Side-chain swaps in an antibody Fv against a Heyndrickxia HMA domain

The surface that this antibody Fv covers is mostly β-sheet, with hydrophobic side chains set among charged ones and an acidic turn at one end. It belongs to an HMA domain-containing protein from Heyndrickxia, of which the sequence shown may be a single domain. All structures and outcomes here are predictions, with no measured affinities behind them.

Target: MENMTVYAKNATDPSQIQLIEHELKKMDGIERVLSDTNDGEIKIEFNPGQLTQREIITKMEELNVHLILEE

Starting Fv: VH: EVQLVESGGGLVQPGGSLRLSCVASGLTLSNNAMSWVRQAPGKGLEWVSAIRAIGGNTYYSDSVKGRFTISRDSSMNTLYLQMDSLRVEDTAVYFCARDIGGLVVSSGNPQRLRGYWGQGTLVTVSS VL: QSVVTQPPSVSAAPGQKVTISCSGGSFGDDRYFTSWYQQLPGTAPKLLIYDDSQRASGIPDRFSGSKSGTSATLDITGLQTGDEADYYCGTYNFFTKILVFGGGTKLTVL

This is the structural model for those sequences.
């Protein structure tokens, strides 16, 4: 199992958070999702043998989530 | 490489004020959750304050709430701790750290979390 | 906030295993995440373990962390004299954003 933490600019709205959590939890390999509406922090525990970070990011972008990424 | 360098510590009387600075290089402060952690001489670690990446939300331990203010200046890539109404029990080495609650995921590559701590700056509150 | 307790000291010989415990937090709660830090004398702390069991970059696999419904532990195998340090656990609440450190454990390598 691995954890990834992301910050999402539009994850401070409760209805958007419910959508994000619901859709992520449908993906095979997602163990849990935690979201904090106060600062847009989302913590995702996933099985790296089933999902990659890139696949999770792609799904979130399809849900119109605006992630903060750093190279 | 990532570096965090604290400054602004010194000797101050009870009731006085100091402002600590932490200059970052190799990371962008506004994309990272940052913390201040202190350690009194011969004692353990105590979390003091944090500032979050989005919106700049700030958090404080009960021991400093109302007296200390964490902030950042994105143009200077610098984290601050404004310490007012200082007490003798605030005497400690103060560290800035990227260590709590936030990993910014790099596009296209998995990231391994690294804990980055400065070397600390000593604050002595004494009459 | 709850008090987080560690034994004040542990010791073992080179090559042996030591276990450092951390208790008193909400260790069975999926809202709390445990981290472990090494502090060599006169230096800043160094992150060993985050998110209960994940090793920080550059940390060898002889350091391992785990969490149960009653406590968290740091295991150090193949002890070396350079492992002599103070070790801290930290408990992070995802929602309150508060970190609470344990009191620290001095490891002596005999």
């Amino acid at each position: 199992m691995e954890n990834m933490t992301v910050y999402a600019k539009n994850a401070t709205d409760p209805s958007q958070i419910q959508l994000i959590e619901h859709e992520l939890k449908k993906m095979d390999g997602i163990e849990r999702v935690l979201s904090d509406t106060n600062d847009g922090e989302i913590k995702i525990e996933f099985n790296p043998g089933q999902l990659t970070q890139r696949e999770i990011i792609t799904k979130m972008e399809e849900l119109n989530v605006h992630l903060i990424l750093e190279e | 490489e990532v570096q965090l360098v604290e400054s602004g510590g010194g000797l101050v009387q009870p009731g006085g004020s100091l402002r600590l600075s932490c200059v970052a290089s190799g990371l962008t402060l506004s994309n990272n959750a940052m913390s201040w952690v202190r350690q009194a001489p011969g004692k353990g670690l105590e979390w003091v304050s944090a500032i979050r990446a989005i919106g700049g939300n700030t958090y404080y331990s009960d021991s400093v709430k109302g007296r200390f203010t964490i902030s950042r200046d994105s143009s200077m890539n610098t984290l601050y701790l404004q310490m007012d109404s200082l007490r003798v029990e605030d005497t400690a080495v103060y560290f800035c750290a990227r260590d709590i609650g936030g990993l910014v995921v790099s596009s296209g590559n998995p990231q391994r979390l690294r804990g980055y701590w400065g070397q600390g700056t000593l604050v002595t509150v004494s009459s | 906030q709850s008090v987080v307790t560690q034994p004040p000291s542990v010791s073992a010989a080179p090559g042996q295993k030591v276990t450092i415990s951390c208790s008193g937090g909400s260790f069975g709660d999926d809202r709390y995440f445990t981290s472990w830090y090494q502090q060599l004398p006169g230096t800043a702390p160094k992150l060993l373990i985050y998110d209960d069991s994940q090793r920080a970059s550059g940390i060898p696999d002889r350091f391992s962390g785990s969490k149960s419904g009653t406590s968290a532990t740091l295991d150090i195998t193949g002890l070396q004299t350079g492992d002599e340090a103070d070790y801290y656990c930290g408990t992070y609440n995802f929602f309150t954003k508060i970190l609470v450190f344990g009191g620290g454990t001095k490891l002596t390598v005999l």

Binder residues are marked HC or LC, for heavy or light chain, and are numbered sequentially along each chain. Unmarked residues belong to the target.

In the starting model, LC F33 and LC F94 lie against target L34 and K43, while HC R52 and LC K97 pair with acidic residues around the turn. LC D51 forms a salt bridge with K43, and CDR-H3 reaches V6 and L69. Each variant is built on, and compared with, the current lead, initially this design.

The first variant combines HC P110G with LC F33I and ranks worse. HC P110 only grazes Q53, whereas the LC F33 ring covers L34 and K43. Branched isoleucine may fit there less well, or glycine may loosen CDR-H3, but the variant has no reliable pose to inspect.

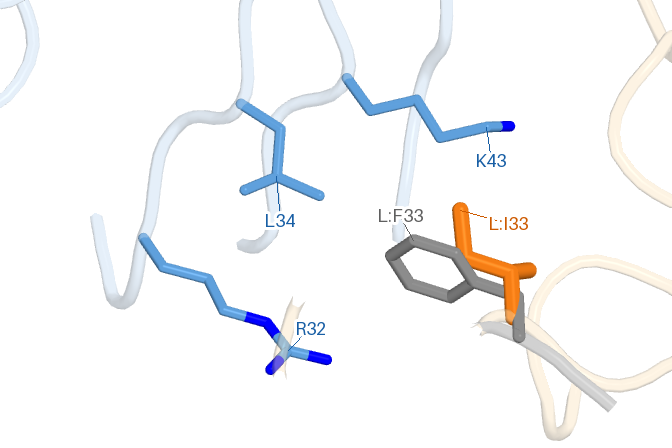
LC F33I beside target R32, L34 and K43, with the old side chain gray, the new one orange and target residues blue. The close-ups each come from a single predicted structure, whose polar contacts are dashed; the description keeps to bonds found in a majority of the models.

HC G108D scores above the starting design and becomes the current lead. Neither glycine nor aspartate holds a steady target contact here, but HC R98 gains a salt bridge with E70, and HC V105 gains packing against I57 and a backbone hydrogen bond with E70. Replacing flexible glycine may settle CDR-H3 into a better shape.

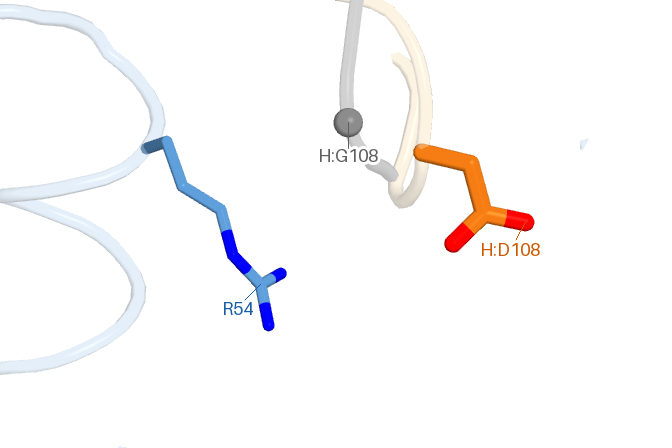
HC G108D with target R54.

Together, HC I54Y and LC F94L rank far worse. In the lead, HC I54 nestles among Y7, A8, D39 and I68, and LC F94 spans L34, S35, D36, E41 and K43. The variant cannot be placed confidently; tyrosine may crowd the first site, or leucine may underfill the second.

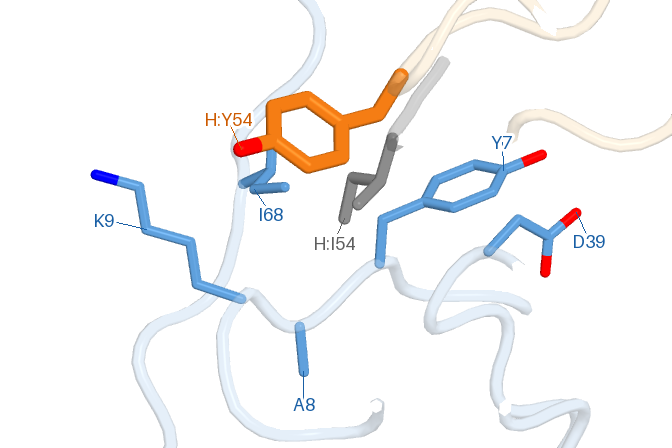
HC I54Y among target Y7, A8, K9, D39 and I68.

The pair LC D51E and LC F94Y is expected to hurt greatly. One swap lengthens the acid that pairs with K43, and the other adds a hydroxyl to the ring lying across the sheet. No dependable pose remains, suggesting that at least one site has little room to spare.

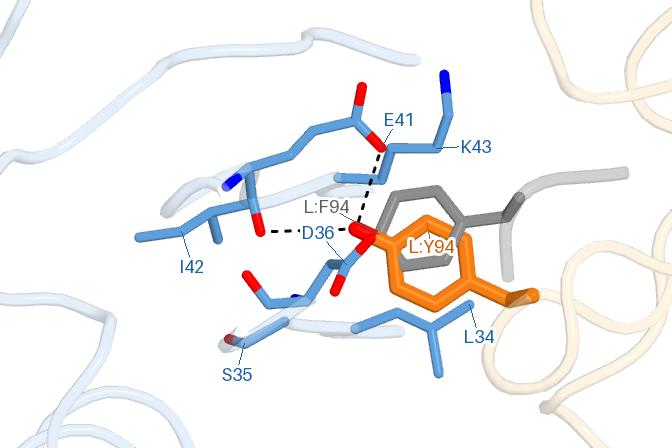
LC F94Y over target L34, S35, D36, E41 and K43.

With HC R52E and HC S106E, the design scores far below the lead. HC R52 hydrogen-bonds to Y7 and forms salt bridges with D39 and E41; glutamate instead puts negative charge near D36 and D39. HC S106E gives up a hydrogen bond to the E70 backbone, and the pose shifts. Repulsion is a likely contributor, although the swaps are not separated.

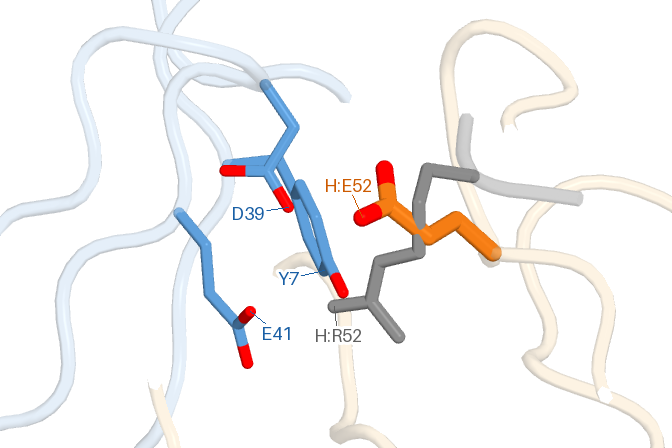
HC R52E near target Y7, D39 and E41.

LC F33G with LC F95E underperforms severely in silico. Both original rings rest on L34, so the pair presumably strips away much of its hydrophobic cover. The resulting pose is too uncertain to interpret.

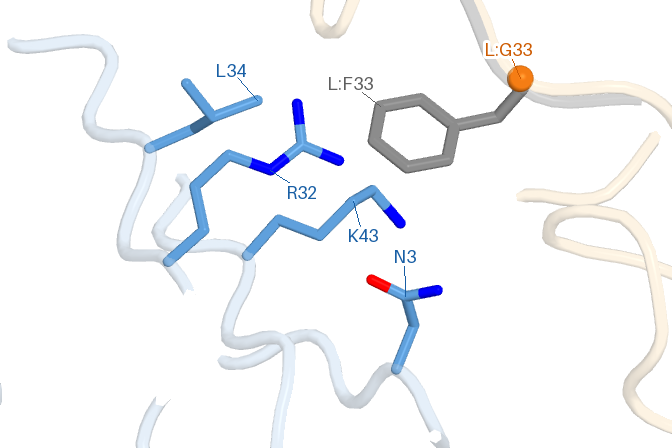
LC F33G, laid onto the earlier design's pose, with target N3, R32, L34 and K43.

Combining LC F95I and LC K97Y is predicted to be very harmful. The ring against L34 goes, as does the lysine that pairs with D36 and E41. Neutral tyrosine cannot replace those salt bridges, but without a trustworthy pose this is only one plausible cause.

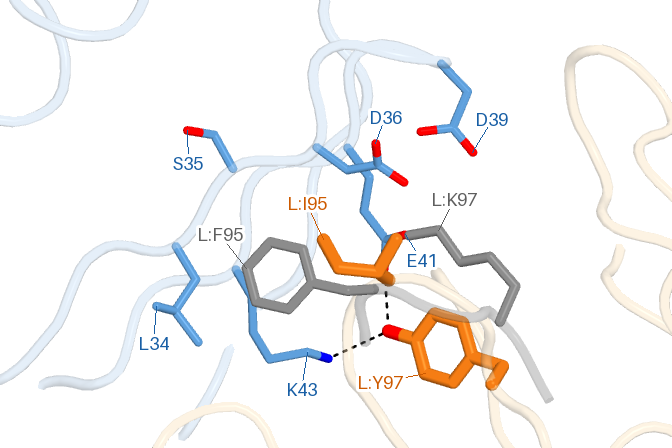
LC K97Y and LC F95I with target L34, D36, D39 and E41.

The variant carrying HC G101Y and LC F94S ranks far worse. The tyrosine, like the glycine before it, only brushes the target, while serine keeps just K43 from the broad footprint of LC F94. New packing by HC R52 and LC Y92 apparently fails to compensate.

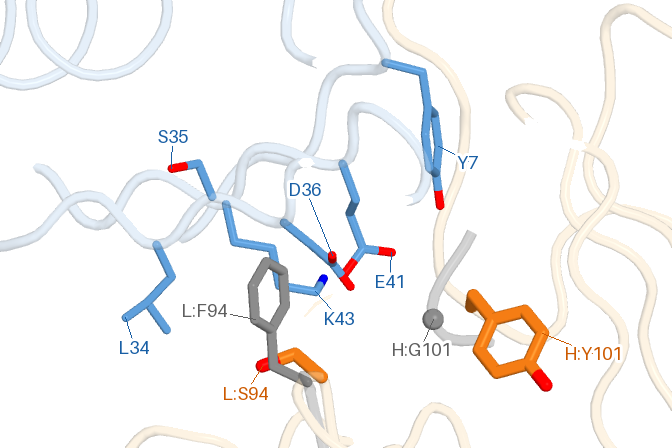
LC F94S and HC G101Y with target Y7, L34, D36, E41 and K43.

HC I54L plus HC Y116P scores far below the lead. Leucine retains Y7 and I68 but loses A8 and D39, and proline removes a faint contact with E70. HC V105 also loses its backbone hydrogen bond to E70, so proline may be distorting CDR-H3 from its base.

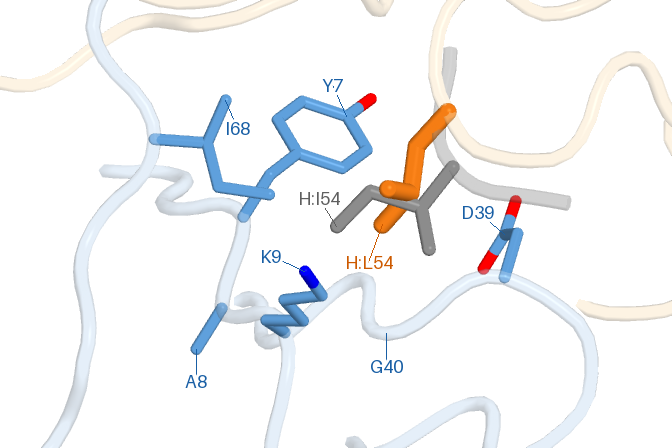
HC I54L among target Y7, A8, D39 and I68.

On its own, LC F95Y is predicted to be harmless, ranking about level with the lead, which is retained. Contact with L34 becomes lighter, but the position seems to accept a hydroxyl on its ring.

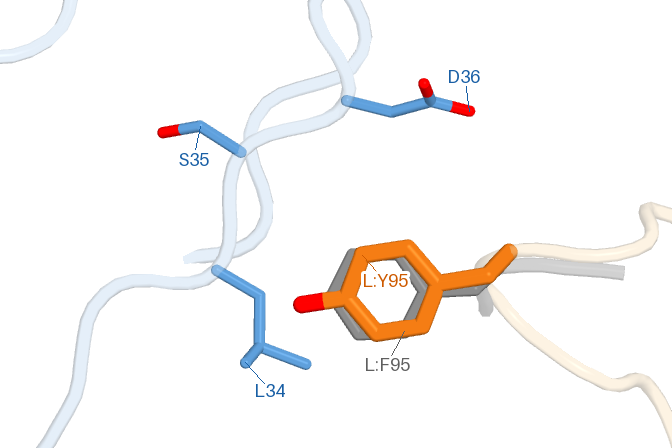
LC F95Y beside target L34, S35 and D36.

HC A53V and LC R31E together outperform the lead in silico, and both are carried forward. Valine reaches Y7 where alanine has no steady contact, and nearby HC N57 and HC Y59 gain hydrogen bonds to D39. LC R31E removes a positive charge from beside target R32 without making a lasting contact. Better packing, reduced repulsion or both could account for the gain.

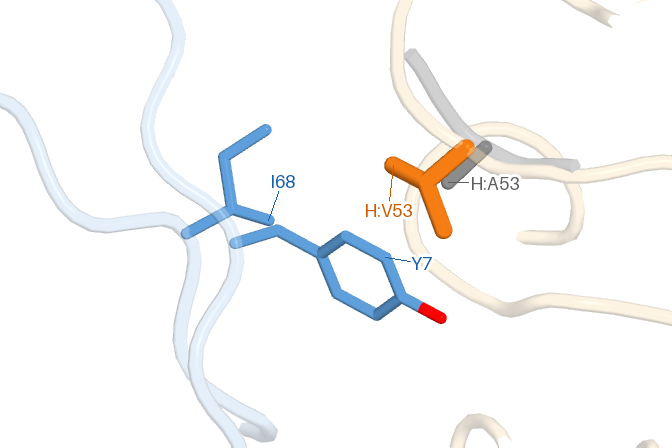
HC A53V with target Y7 and I68.

HC L103G leaves the ranking essentially unchanged and is not kept. Leucine only skims T5, and glycine skims T5 and Y7, so this side chain appears to contribute little.

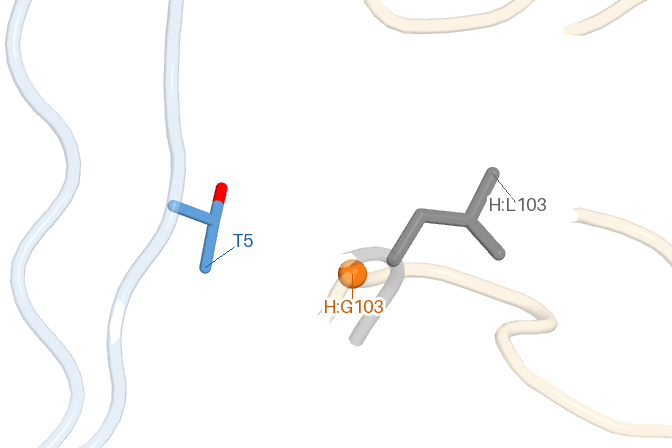
HC L103G near target T5.

The combination of HC S107L and LC Y92W ranks better and becomes the current lead. Where serine lies against L69, leucine meets the helix at Q53, R54 and I57, probably suiting the isoleucine and the aliphatic stems of the other two. HC N109 gains packing on E71, while LC K97 loses its salt bridge to D39. LC W92 touches the target as lightly as tyrosine does, though its share of the gain is not isolated.

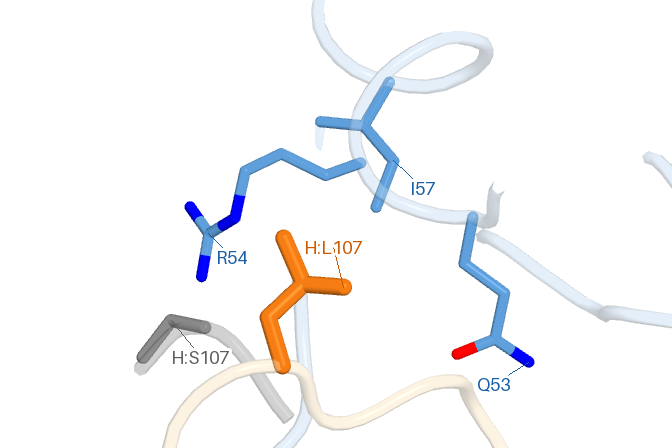
HC S107L with target Q53, R54 and I57, the old binder laid onto the new pose.

Pairing LC F94E with LC F95Y is expected to hurt badly, and no credible pose emerges. Since LC F95Y alone is tolerated in an earlier lead, suspicion falls on the glutamate, which replaces a broadly packed ring with negative charge beside D36 and E41.

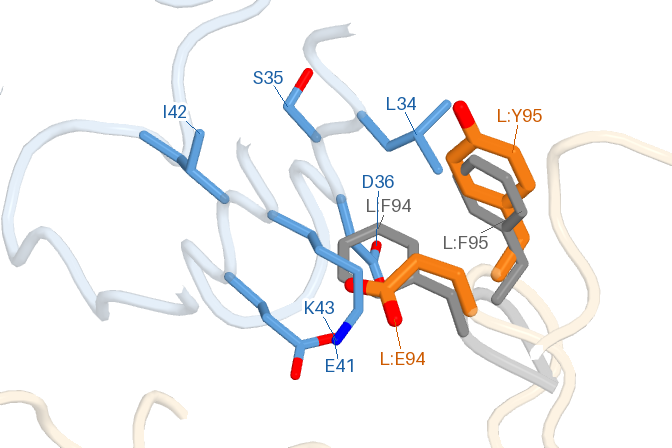
LC F94E and LC F95Y over target L34, S35, D36, E41 and K43.

HC R98S with LC F33M ranks far worse. Serine forfeits the salt bridge to E70, and methionine keeps K43 but loses L34. HC V105 and HC S106 also lose their hydrogen bonds to the E70 backbone, suggesting damage on both sides of the interface.

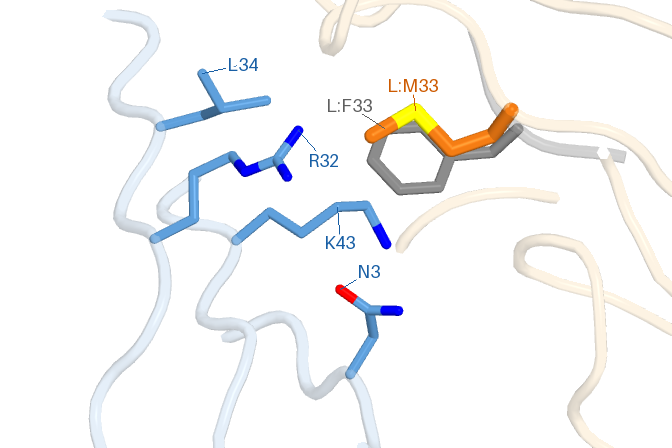
LC F33M beside target N3, R32, L34 and K43.

The single swap HC D99P scores below the lead. Neither residue steadily touches the target, but CDR-H3 contacts rearrange: HC G102 and HC L103 engage T5, while HC V104 loses Y7 and HC V105 loses M4. The cost is probably indirect, through loop shape.

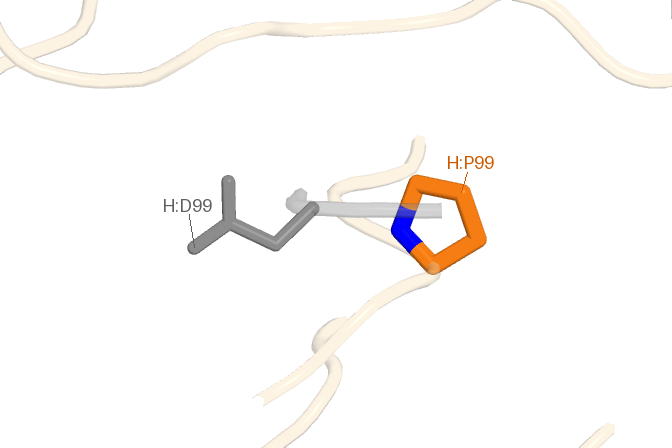
HC D99P, the old binder laid onto the new pose, with no target residue close enough to draw.

LC F95H is predicted to be harmful. Phenylalanine now rests against L34 and D36, whereas histidine only grazes S35 and D36. The smaller, more polar ring seems a poorer cover for this patch, even though LC D30 gains a salt bridge with R32.

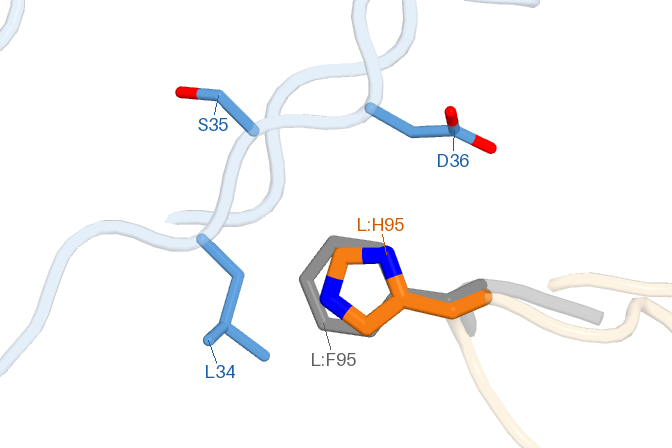
LC F95H beside target L34, S35 and D36.

HC D99K together with LC D51N underperforms in silico. Asparagine still lies against N3, but trades the salt bridge to K43 for a hydrogen bond. The lysine finds no steady target partner, and HC N57 and HC Y59 lose their hydrogen bonds to D39. Either weaker charge pairing or an indirect loop effect could be responsible.

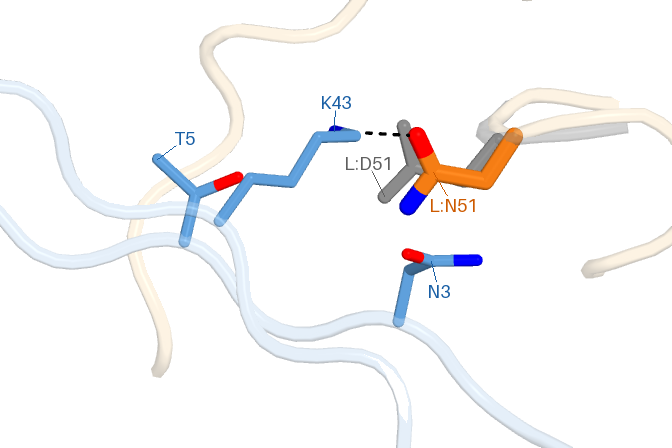
LC D51N with target N3, T5 and K43.

The best design overall carries HC A53V, HC S107L, HC G108D, LC R31E and LC Y92W. It ranks far better than the start, and in its confidently modelled interface HC D108 forms a salt bridge with R54.

Final Fv: VH: EVQLVESGGGLVQPGGSLRLSCVASGLTLSNNAMSWVRQAPGKGLEWVSAIRVIGGNTYYSDSVKGRFTISRDSSMNTLYLQMDSLRVEDTAVYFCARDIGGLVVSLDNPQRLRGYWGQGTLVTVSS VL: QSVVTQPPSVSAAPGQKVTISCSGGSFGDDEYFTSWYQQLPGTAPKLLIYDDSQRASGIPDRFSGSKSGTSATLDITGLQTGDEADYYCGTWNFFTKILVFGGGTKLTVL

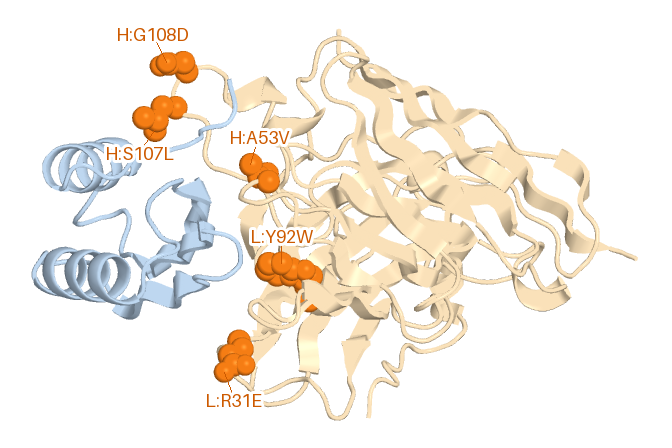
The whole final complex, with the target pale blue, the binder pale orange and side chains that differ from the start as orange spheres.

Against this target, the predictions favor aromatic cover over L34 and K43, with phenylalanine at LC 33 and LC 94 and phenylalanine or tyrosine at LC 95. Around that patch they favor complementary charge: HC R52 and LC K97 facing the acidic D36, D39 and E41 cluster, HC R98 facing E70, and LC D51 facing K43. Most of these preferences are inferred from paired swaps, so the weight of each position is uncertain.

On the heavy chain, the favored design places aliphatic side chains at HC 53 and HC 54 against Y7, and leucine at HC 107 against the helix, with aspartate beside it. HC V105 and HC S106 hold the backbone at E70. The changes to avoid, by these predictions, are acids facing the acidic turn, small or charged replacements for the light-chain rings, and proline near either end of CDR-H3.